# Fitting an antibody to ribosomal protein L25

This site on 50S ribosomal protein L25 from Buchnera aphidicola mixes leucines, isoleucines and aromatic rings with amides and charged groups. A binder has to cover the oily surfaces while replacing the hydrogen bonds that buried polar groups would otherwise make with water.

Target sequence: MLKIDVLEKNRSGTNFSRNLRIKSKLPAIIYGNKQKNISIILDHDFIFNIHLQDQFYKNNLILMLNTMKYFVKVQSIHYHVFKPKLLHVDFILVDK

Starting antibody Fv: VH: EVQLVESGGGLVQPGGSLRLSCAASGFTISSYTIHWVRQAPGKGLEWVGLISLGKGKTIYDPKFQDRATISADNSKNTAYLQMNSLRAEDTAVYYCARLFLPYFDYWGQGTLVTVSS VL: DIQMTQSPSSLSASVGDRVTITCRASRDIVKALNWYQQKPGKAPKVLIYYADDLEEGVPSRFSGSGSGTDYTLTISSLQPEDFATYYCLQVLSLPFTFGQGTKVEIK

Folding the sequences together gives this model.
Amino acid sequence: MLKIDVLEKNRSGTNFSRNLRIKSKLPAIIYGNKQKNISIILDHDFIFNIHLQDQFYKNNLILMLNTMKYFVKVQSIHYHVFKPKLLHVDFILVDK
Amino acid sequence: EVQLVESGGGLVQPGGSLRLSCAASGFTISSYTIHWVRQAPGKGLEWVGLISLGKGKTIYDPKFQDRATISADNSKNTAYLQMNSLRAEDTAVYYCARLFLPYFDYWGQGTLVTVSS
Amino acid sequence: DIQMTQSPSSLSASVGDRVTITCRASRDIVKALNWYQQKPGKAPKVLIYYADDLEEGVPSRFSGSGSGTDYTLTISSLQPEDFATYYCLQVLSLPFTFGQGTKVEIK
Repeated sequence: MLKIDVLEKNRSGTNFSRNLRIKSKLPAIIYGNKQKNISIILDHDFIFNIHLQDQFYKNNLILMLNTMKYFVKVQSIHYHVFKPKLLHVDFILVDK
Repeated sequence: EVQLVESGGGLVQPGGSLRLSCAASGFTISSYTIHWVRQAPGKGLEWVGLISLGKGKTIYDPKFQDRATISADNSKNTAYLQMNSLRAEDTAVYYCARLFLPYFDYWGQGTLVTVSS
Repeated sequence: DIQMTQSPSSLSASVGDRVTITCRASRDIVKALNWYQQKPGKAPKVLIYYADDLEEGVPSRFSGSGSGTDYTLTISSLQPEDFATYYCLQVLSLPFTFGQGTKVEIK
């Protein structure tokens, strides 16, 4: 099962060390959490690489947020209309 | 059983062109990216580029961008690498490989291209 | 492009020795690193993926570790079939880039 390291998206402040770890940011949301959705940041270049594969869409994935693991499936990807660039990704929580 | 078989290697004069084939069996190439990796004699591995037939994308290492064309024929379940303006430093074994995220799980046996006068 | 610096370029070892091979990335690759073994005349074969996950069917004497920019492949007790060339590969971003390789030879 593919593991993807992610950062938590924080409205009031981006942690300085988090910014140094991700060169090109891709916002995403994890849906299906009982309390609220989880906003995260992905590495754009990594997702742009792996989204070329059917495996990315068909298989369950593990999103690694600090010490937390979220078992998810890709729900949707949104592309820039004119540039080879991803705008955001929606994930849905799945059972383990 | 998953298998990749390269063909089309051989002796080519400098400035020449060559088209390599990567015939796949046991899986559909449109569901994966197919990558080309080369290895000069006695040297290390070097990534050349990929094709995603399912996404209609080709991506190359910039040093090959102007001389290489990767394509595929879904009806033949085959990927291709066309190399033009060949030079002596292009002498290498050329592999195709399937990416099963996050690693190359199957490789062909390789096909040798020799560029010599 | 992400540069991968692999060391040593070669080493000699005896059966039973502990062997350590390192790769350093030019930037944080977030464990998006694989280790491949290549024997003469053969295509490479994956040993370790995602820095420390052992591929099915690979002997447990192989292990990977590391994070950030520094990664290590360890062979805990070298066997005769382990004499080969080893490569790291970063798979964080395109173009993918290999380390230069480490040739492990019998002493």

All structures and binding outcomes here are computed predictions, not measurements. Numbering is sequential along each chain. Binder residues are marked VH or VL, and unmarked residues belong to the target.

## 1. VH L99S + VH L101H

Does VH L99S + VH L101H improve affinity for the target?

No, predicted affinity drops sharply. In the starting design, VH L99 rests against Q53, while VH L101 touches L2, I50, Q53 and Q55. The mutant cannot be placed reliably, but two polar replacements may suit this partly oily patch poorly.

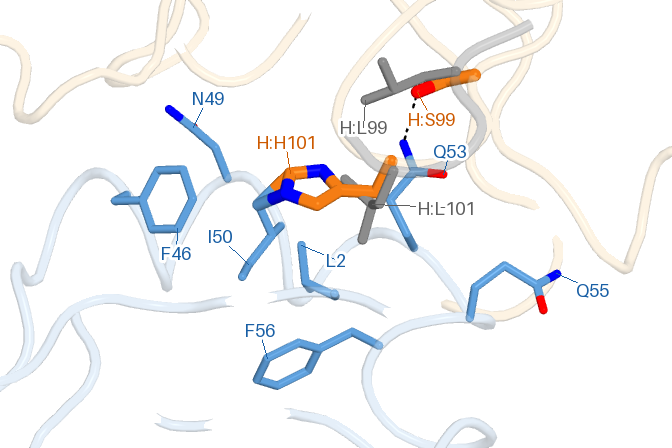
VH L99S + VH L101H near L2, I50, Q53 and Q55, with old side chains gray, new ones orange and target residues blue. These views use one predicted model apiece and draw its polar contacts as dashes; some don't hold up in repeat predictions, and the text doesn't count them.

## 2. VH S30L + VH S52F + VH L99D

If built, would VH S30L + VH S52F + VH L99D beat the best design so far?

Probably not; it is predicted to fall far short. Originally, VH S30 grazes D54, VH S52 hydrogen-bonds to the L52 backbone and VH L99 contacts Q53. No dependable binding arrangement emerges, so added bulk and added charge both remain suspects.

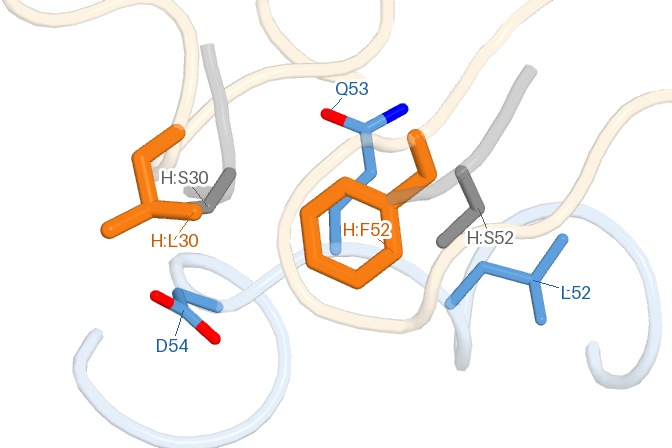
VH S30L + VH S52F near L52, Q53 and D54.

## 3. VH F100Q + VL V30I

What happens to binding with VH F100Q + VL V30I?

It is predicted to rise, and both edits are carried forward. VH Q100 only brushes Q55, where the phenylalanine lay against it. VL I30 contacts L20, whereas the valine met D5. That hydrophobic pairing may help, though neither edit is tested alone.

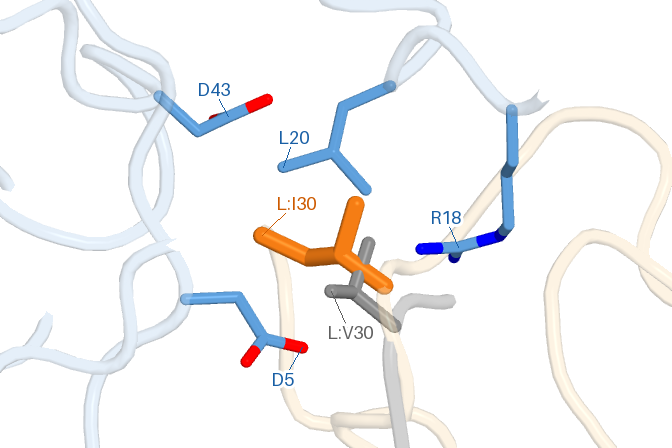
VL V30I near D5, L20 and D43.

## 4. VH S52A + VH K57Y + VL E55Q

Can you tell whether VH S52A + VH K57Y + VL E55Q improves affinity?

Predicted affinity holds steady, so the edits are dropped. VH A52 touches L52 without the serine's hydrogen bond, while VH Y57 keeps the lysine's L52 contact and adds F48. VL position 55 makes no lasting contact either way.

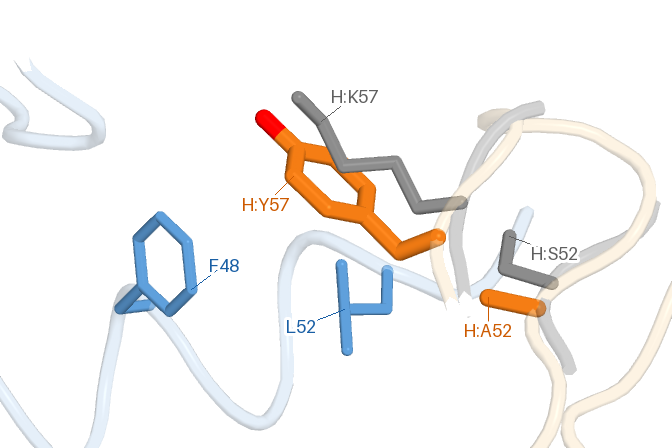
VH S52A + VH K57Y beside F48 and L52.

## 5. VH T33V + VH S52A + VL L92S

Would VH T33V + VH S52A + VL L92S outperform the best design so far?

Probably not; modelled binding is weaker. VH V33 loses the threonine's hydrogen bond to Q53, and VH A52 loses the serine's to L52. VL S92 keeps a backbone bond with F46 but gives up one to N49, along with packing against D43 and F46. The blame cannot be divided.

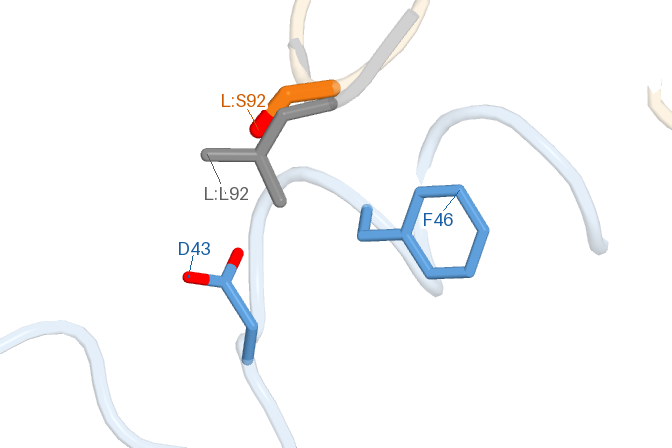
VL L92S beside D43 and F46.

## 6. VH L50F + VH S52N + VH L101M

How does binding respond to VH L50F + VH S52N + VH L101M?

It is predicted to fall steeply. VH F50 and VH N52 preserve the contacts with L52. VH M101 reaches F56, and its backbone hydrogen bond moves from Q55 to Q53. Meanwhile, VH T33 and VH L99 lose their bonds to Q53, suggesting that the new shapes disturb their neighbours.

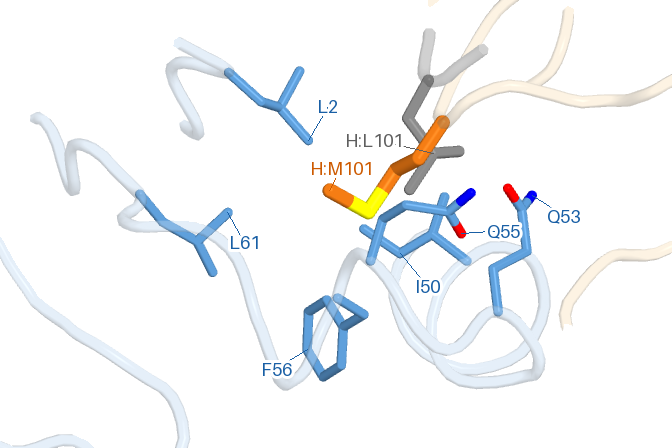
VH L101M among L2, I50, Q53, Q55 and F56.

## 7. VH L101R + VL R27K + VL S93N

Does VH L101R + VL R27K + VL S93N raise affinity?

No, computed affinity is far lower. Beforehand, VH L101 sits against L2 and I50, VL R27 forms a salt bridge with D45, and VL S93 also touches D45. The mutant's position is uncertain, but a charge in the leucine's oily surroundings is a plausible cost.

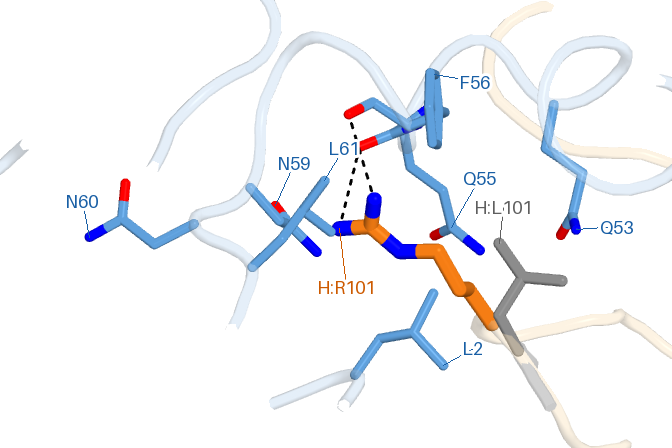
VH L101R near L2, Q53, Q55 and F56.

## 8. VH Y32F + VL D53N + VL S93T

Once made, would VH Y32F + VL D53N + VL S93T surpass the best design so far?

Probably not; it is expected to trail badly. VH F32 still skims Q53 and VL T93 still meets D45, but neutral VL N53 loses the salt bridge to K3. VL Y50 also leaves K3 and D5 for L2 and F46. Disrupting this polar cluster may explain why such conservative edits cost so much.

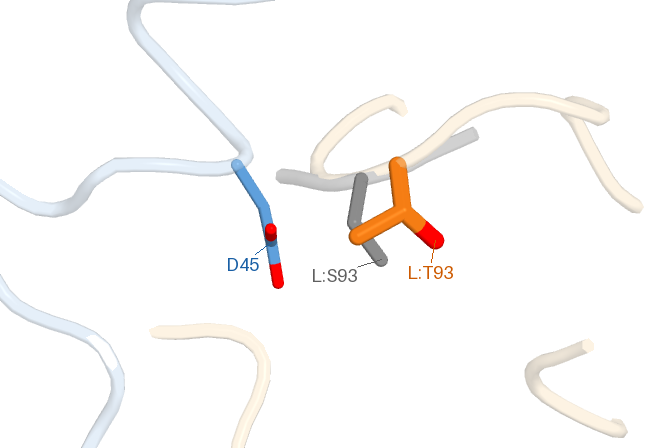
VL S93T beside D45.

## 9. VH S52A + VL V91L

What becomes of binding with VH S52A + VL V91L?

It is predicted to stay put, and neither edit is kept. VL L91 bonds to N49 through its backbone, as the valine does. VH A52 again forfeits the hydrogen bond to L52, which therefore looks dispensable.

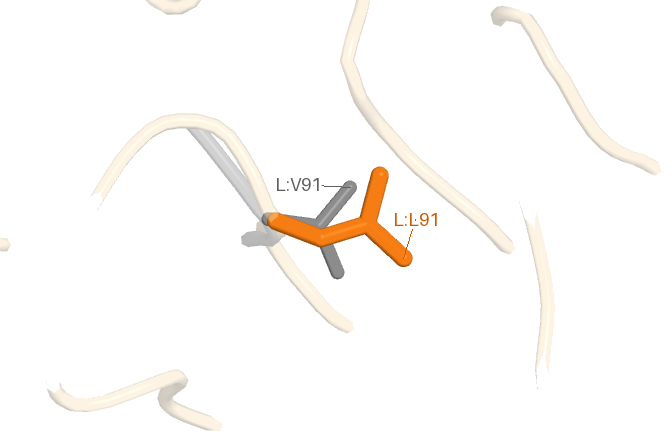
VL V91L, with no target residue close enough to draw.

## 10. VL Y50K

Is affinity improved by VL Y50K?

No, predicted affinity drops. The tyrosine lies against K3 and hydrogen-bonds to D5, whereas the lysine bonds only to the K3 backbone. The salt bridge from VL D53 to K3 disappears too, as does some packing at L2 and D43. A flexible cation beside K3 seems a poor substitute for a polar ring.

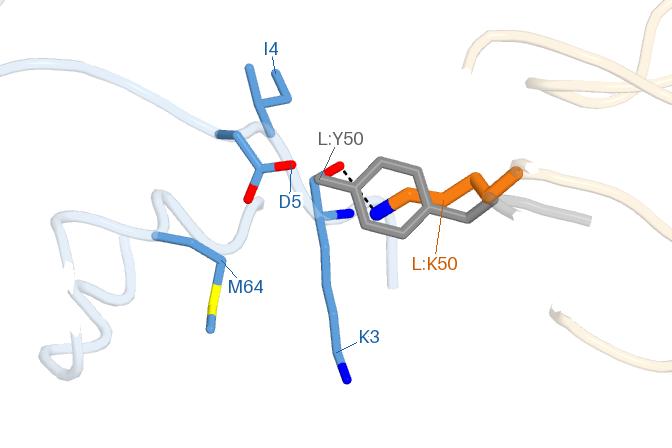
VL Y50K near K3, I4 and D5.

## 11. VH K57Y

Would a VH K57Y mutant beat the best design so far?

Probably not; they are predicted to be even, so the lysine stays. Both side chains touch L52, and the tyrosine adds F48. Extra contact here brings no evident benefit.

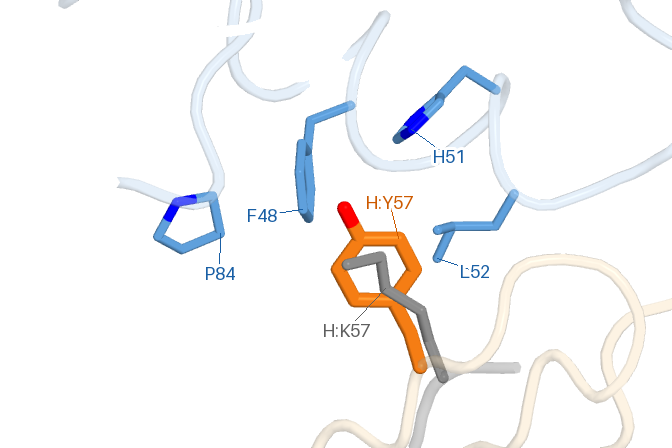
VH K57Y near F48, H51 and L52.

## 12. VH K57F + VH L101N + VL F96S

What does VH K57F + VH L101N + VL F96S do to binding?

Modelled binding goes down. VH F57 extends beyond L52 to F48, Y79 and P84. However, VH N101 holds only I50, gaining a hydrogen bond there but losing L2, Q53 and Q55. VL S96 scarcely reaches N49, where the ring rested, and VL Y50 loses K3 and D5. These losses apparently outweigh the gains.

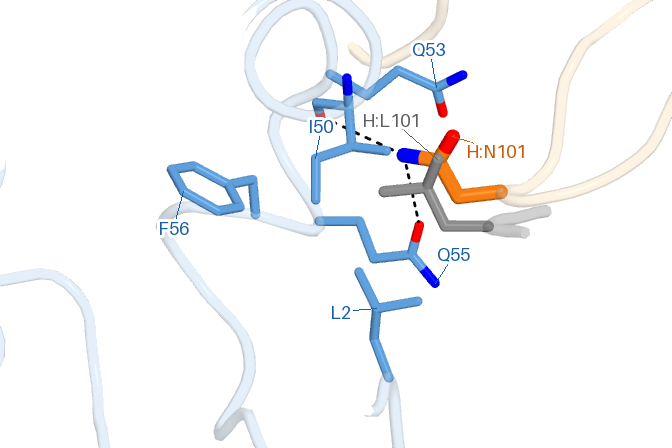
VH L101N among L2, I50, Q53 and Q55.

## 13. VH G54R

Can you say whether VH G54R improves affinity?

Yes, predicted affinity improves, and the edit is kept. The glycine has no stable contact, but the arginine lies along Q53, D54 and Y57 and forms a salt bridge with D54. VH S31 also gains hydrogen bonds to D54. The benefit could come from covering unused surface, from the polar bonds, or both.

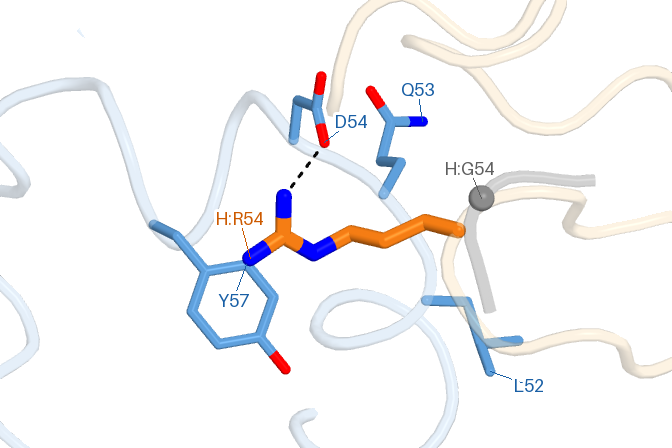
VH G54R beside Q53, D54 and Y57.

## 14. VH R54F + VL R27W + VL Y50H

If built, would VH R54F + VL R27W + VL Y50H outdo the best design so far?

Most likely, yes; predicted binding strengthens, and all three edits are adopted. VH F54 covers the same residues as the arginine, although the salt bridge and the VH S31 bonds to D54 vanish. VL W27 keeps K23 and trades the D45 salt bridge for contact with R21. VL H50 preserves the tyrosine's K3 packing and D5 hydrogen bond. Aromatic packing may outweigh the lost charge pairs, but no single edit can claim the gain.

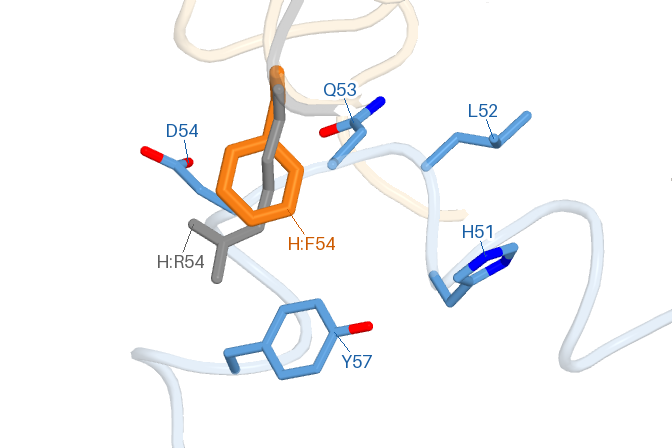
VH R54F beside Q53, D54 and Y57.

## 15. VH F54I

What happens to binding in the VH F54I mutant?

It is expected to stay level, so the phenylalanine remains. The isoleucine keeps Q53 and D54 but loses Y57, while VH K55 picks up H51. This position seems to reward bulk without requiring a ring or a charge.

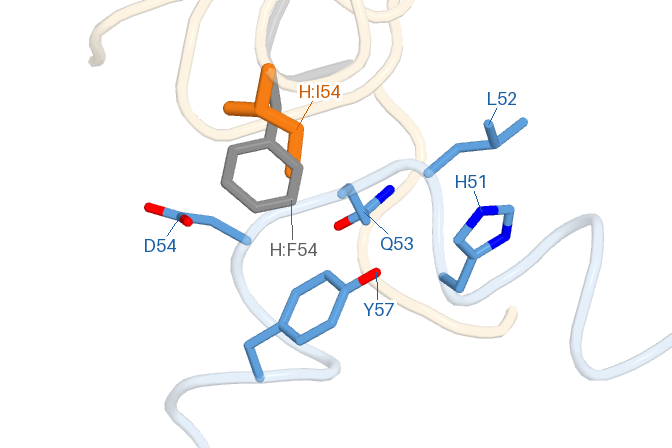
VH F54I near H51, Q53, D54 and Y57.

## 16. VL I30K + VL L92V

Does VL I30K + VL L92V increase affinity?

No, computed affinity falls. VL I30 now touches D5, L20, I22 and D43. The lysine gains a salt bridge to D43 and a bond to the R21 backbone, but leaves D5 and L20. VL V92 keeps F46 and adds a backbone bond to N49 while losing D43, and VL A32 loses F46. The new polar bonds may not repay the lost packing.

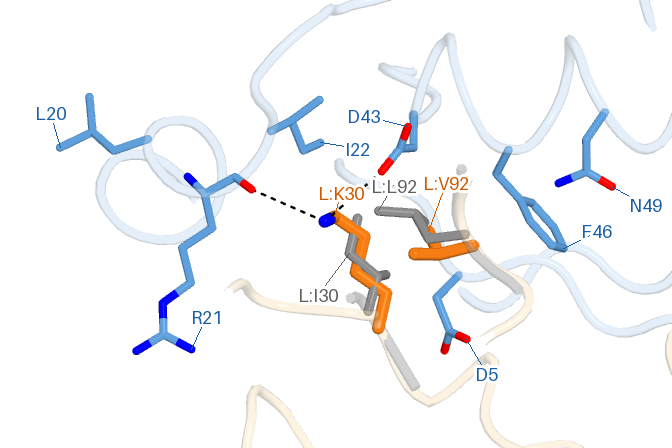
VL I30K + VL L92V near L20, R21, I22, D43 and F46.

## What this target wants

The best design overall is mutant 14, predicted to bind far better than the start. Relative to that start, it carries VH G54F + VH F100Q + VL R27W + VL V30I + VL Y50H.

Final sequence: VH: EVQLVESGGGLVQPGGSLRLSCAASGFTISSYTIHWVRQAPGKGLEWVGLISLFKGKTIYDPKFQDRATISADNSKNTAYLQMNSLRAEDTAVYYCARLQLPYFDYWGQGTLVTVSS VL: DIQMTQSPSSLSASVGDRVTITCRASWDIIKALNWYQQKPGKAPKVLIYHADDLEEGVPSRFSGSGSGTDYTLTISSLQPEDFATYYCLQVLSLPFTFGQGTKVEIK

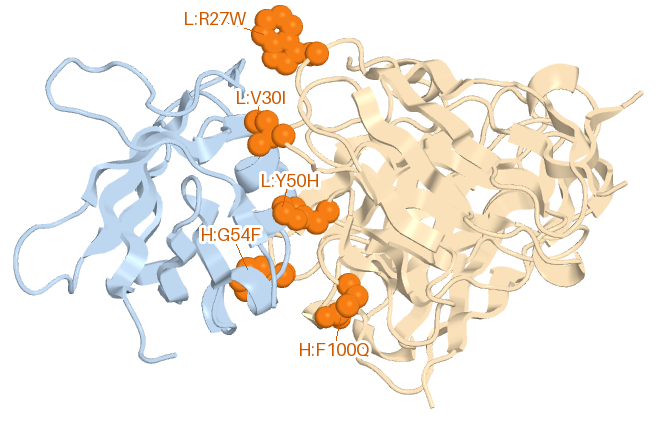
The final complex, with the target pale blue, the binder pale orange and side chains that differ from the start as orange spheres.

The predictions favor a substantial side chain at VH 54, against Q53 and D54, and a hydrogen-bonding ring at VL 50, against K3 and D5. Single edits support both preferences.

Combined edits suggest keeping leucine at VH 101 against L2 and I50, threonine at VH 33 for Q53, and an acid at VL 53 for K3. They also favor hydrophobic side chains at VL 30 and VL 92, around L20, I22 and F46, and perhaps tryptophan at VL 27. VH 57 accepts either lysine or tyrosine.

The predictions discourage polar replacements for the leucines at VH 99 and VH 101, lysine at VL 50, and trading away broad packing for a salt bridge.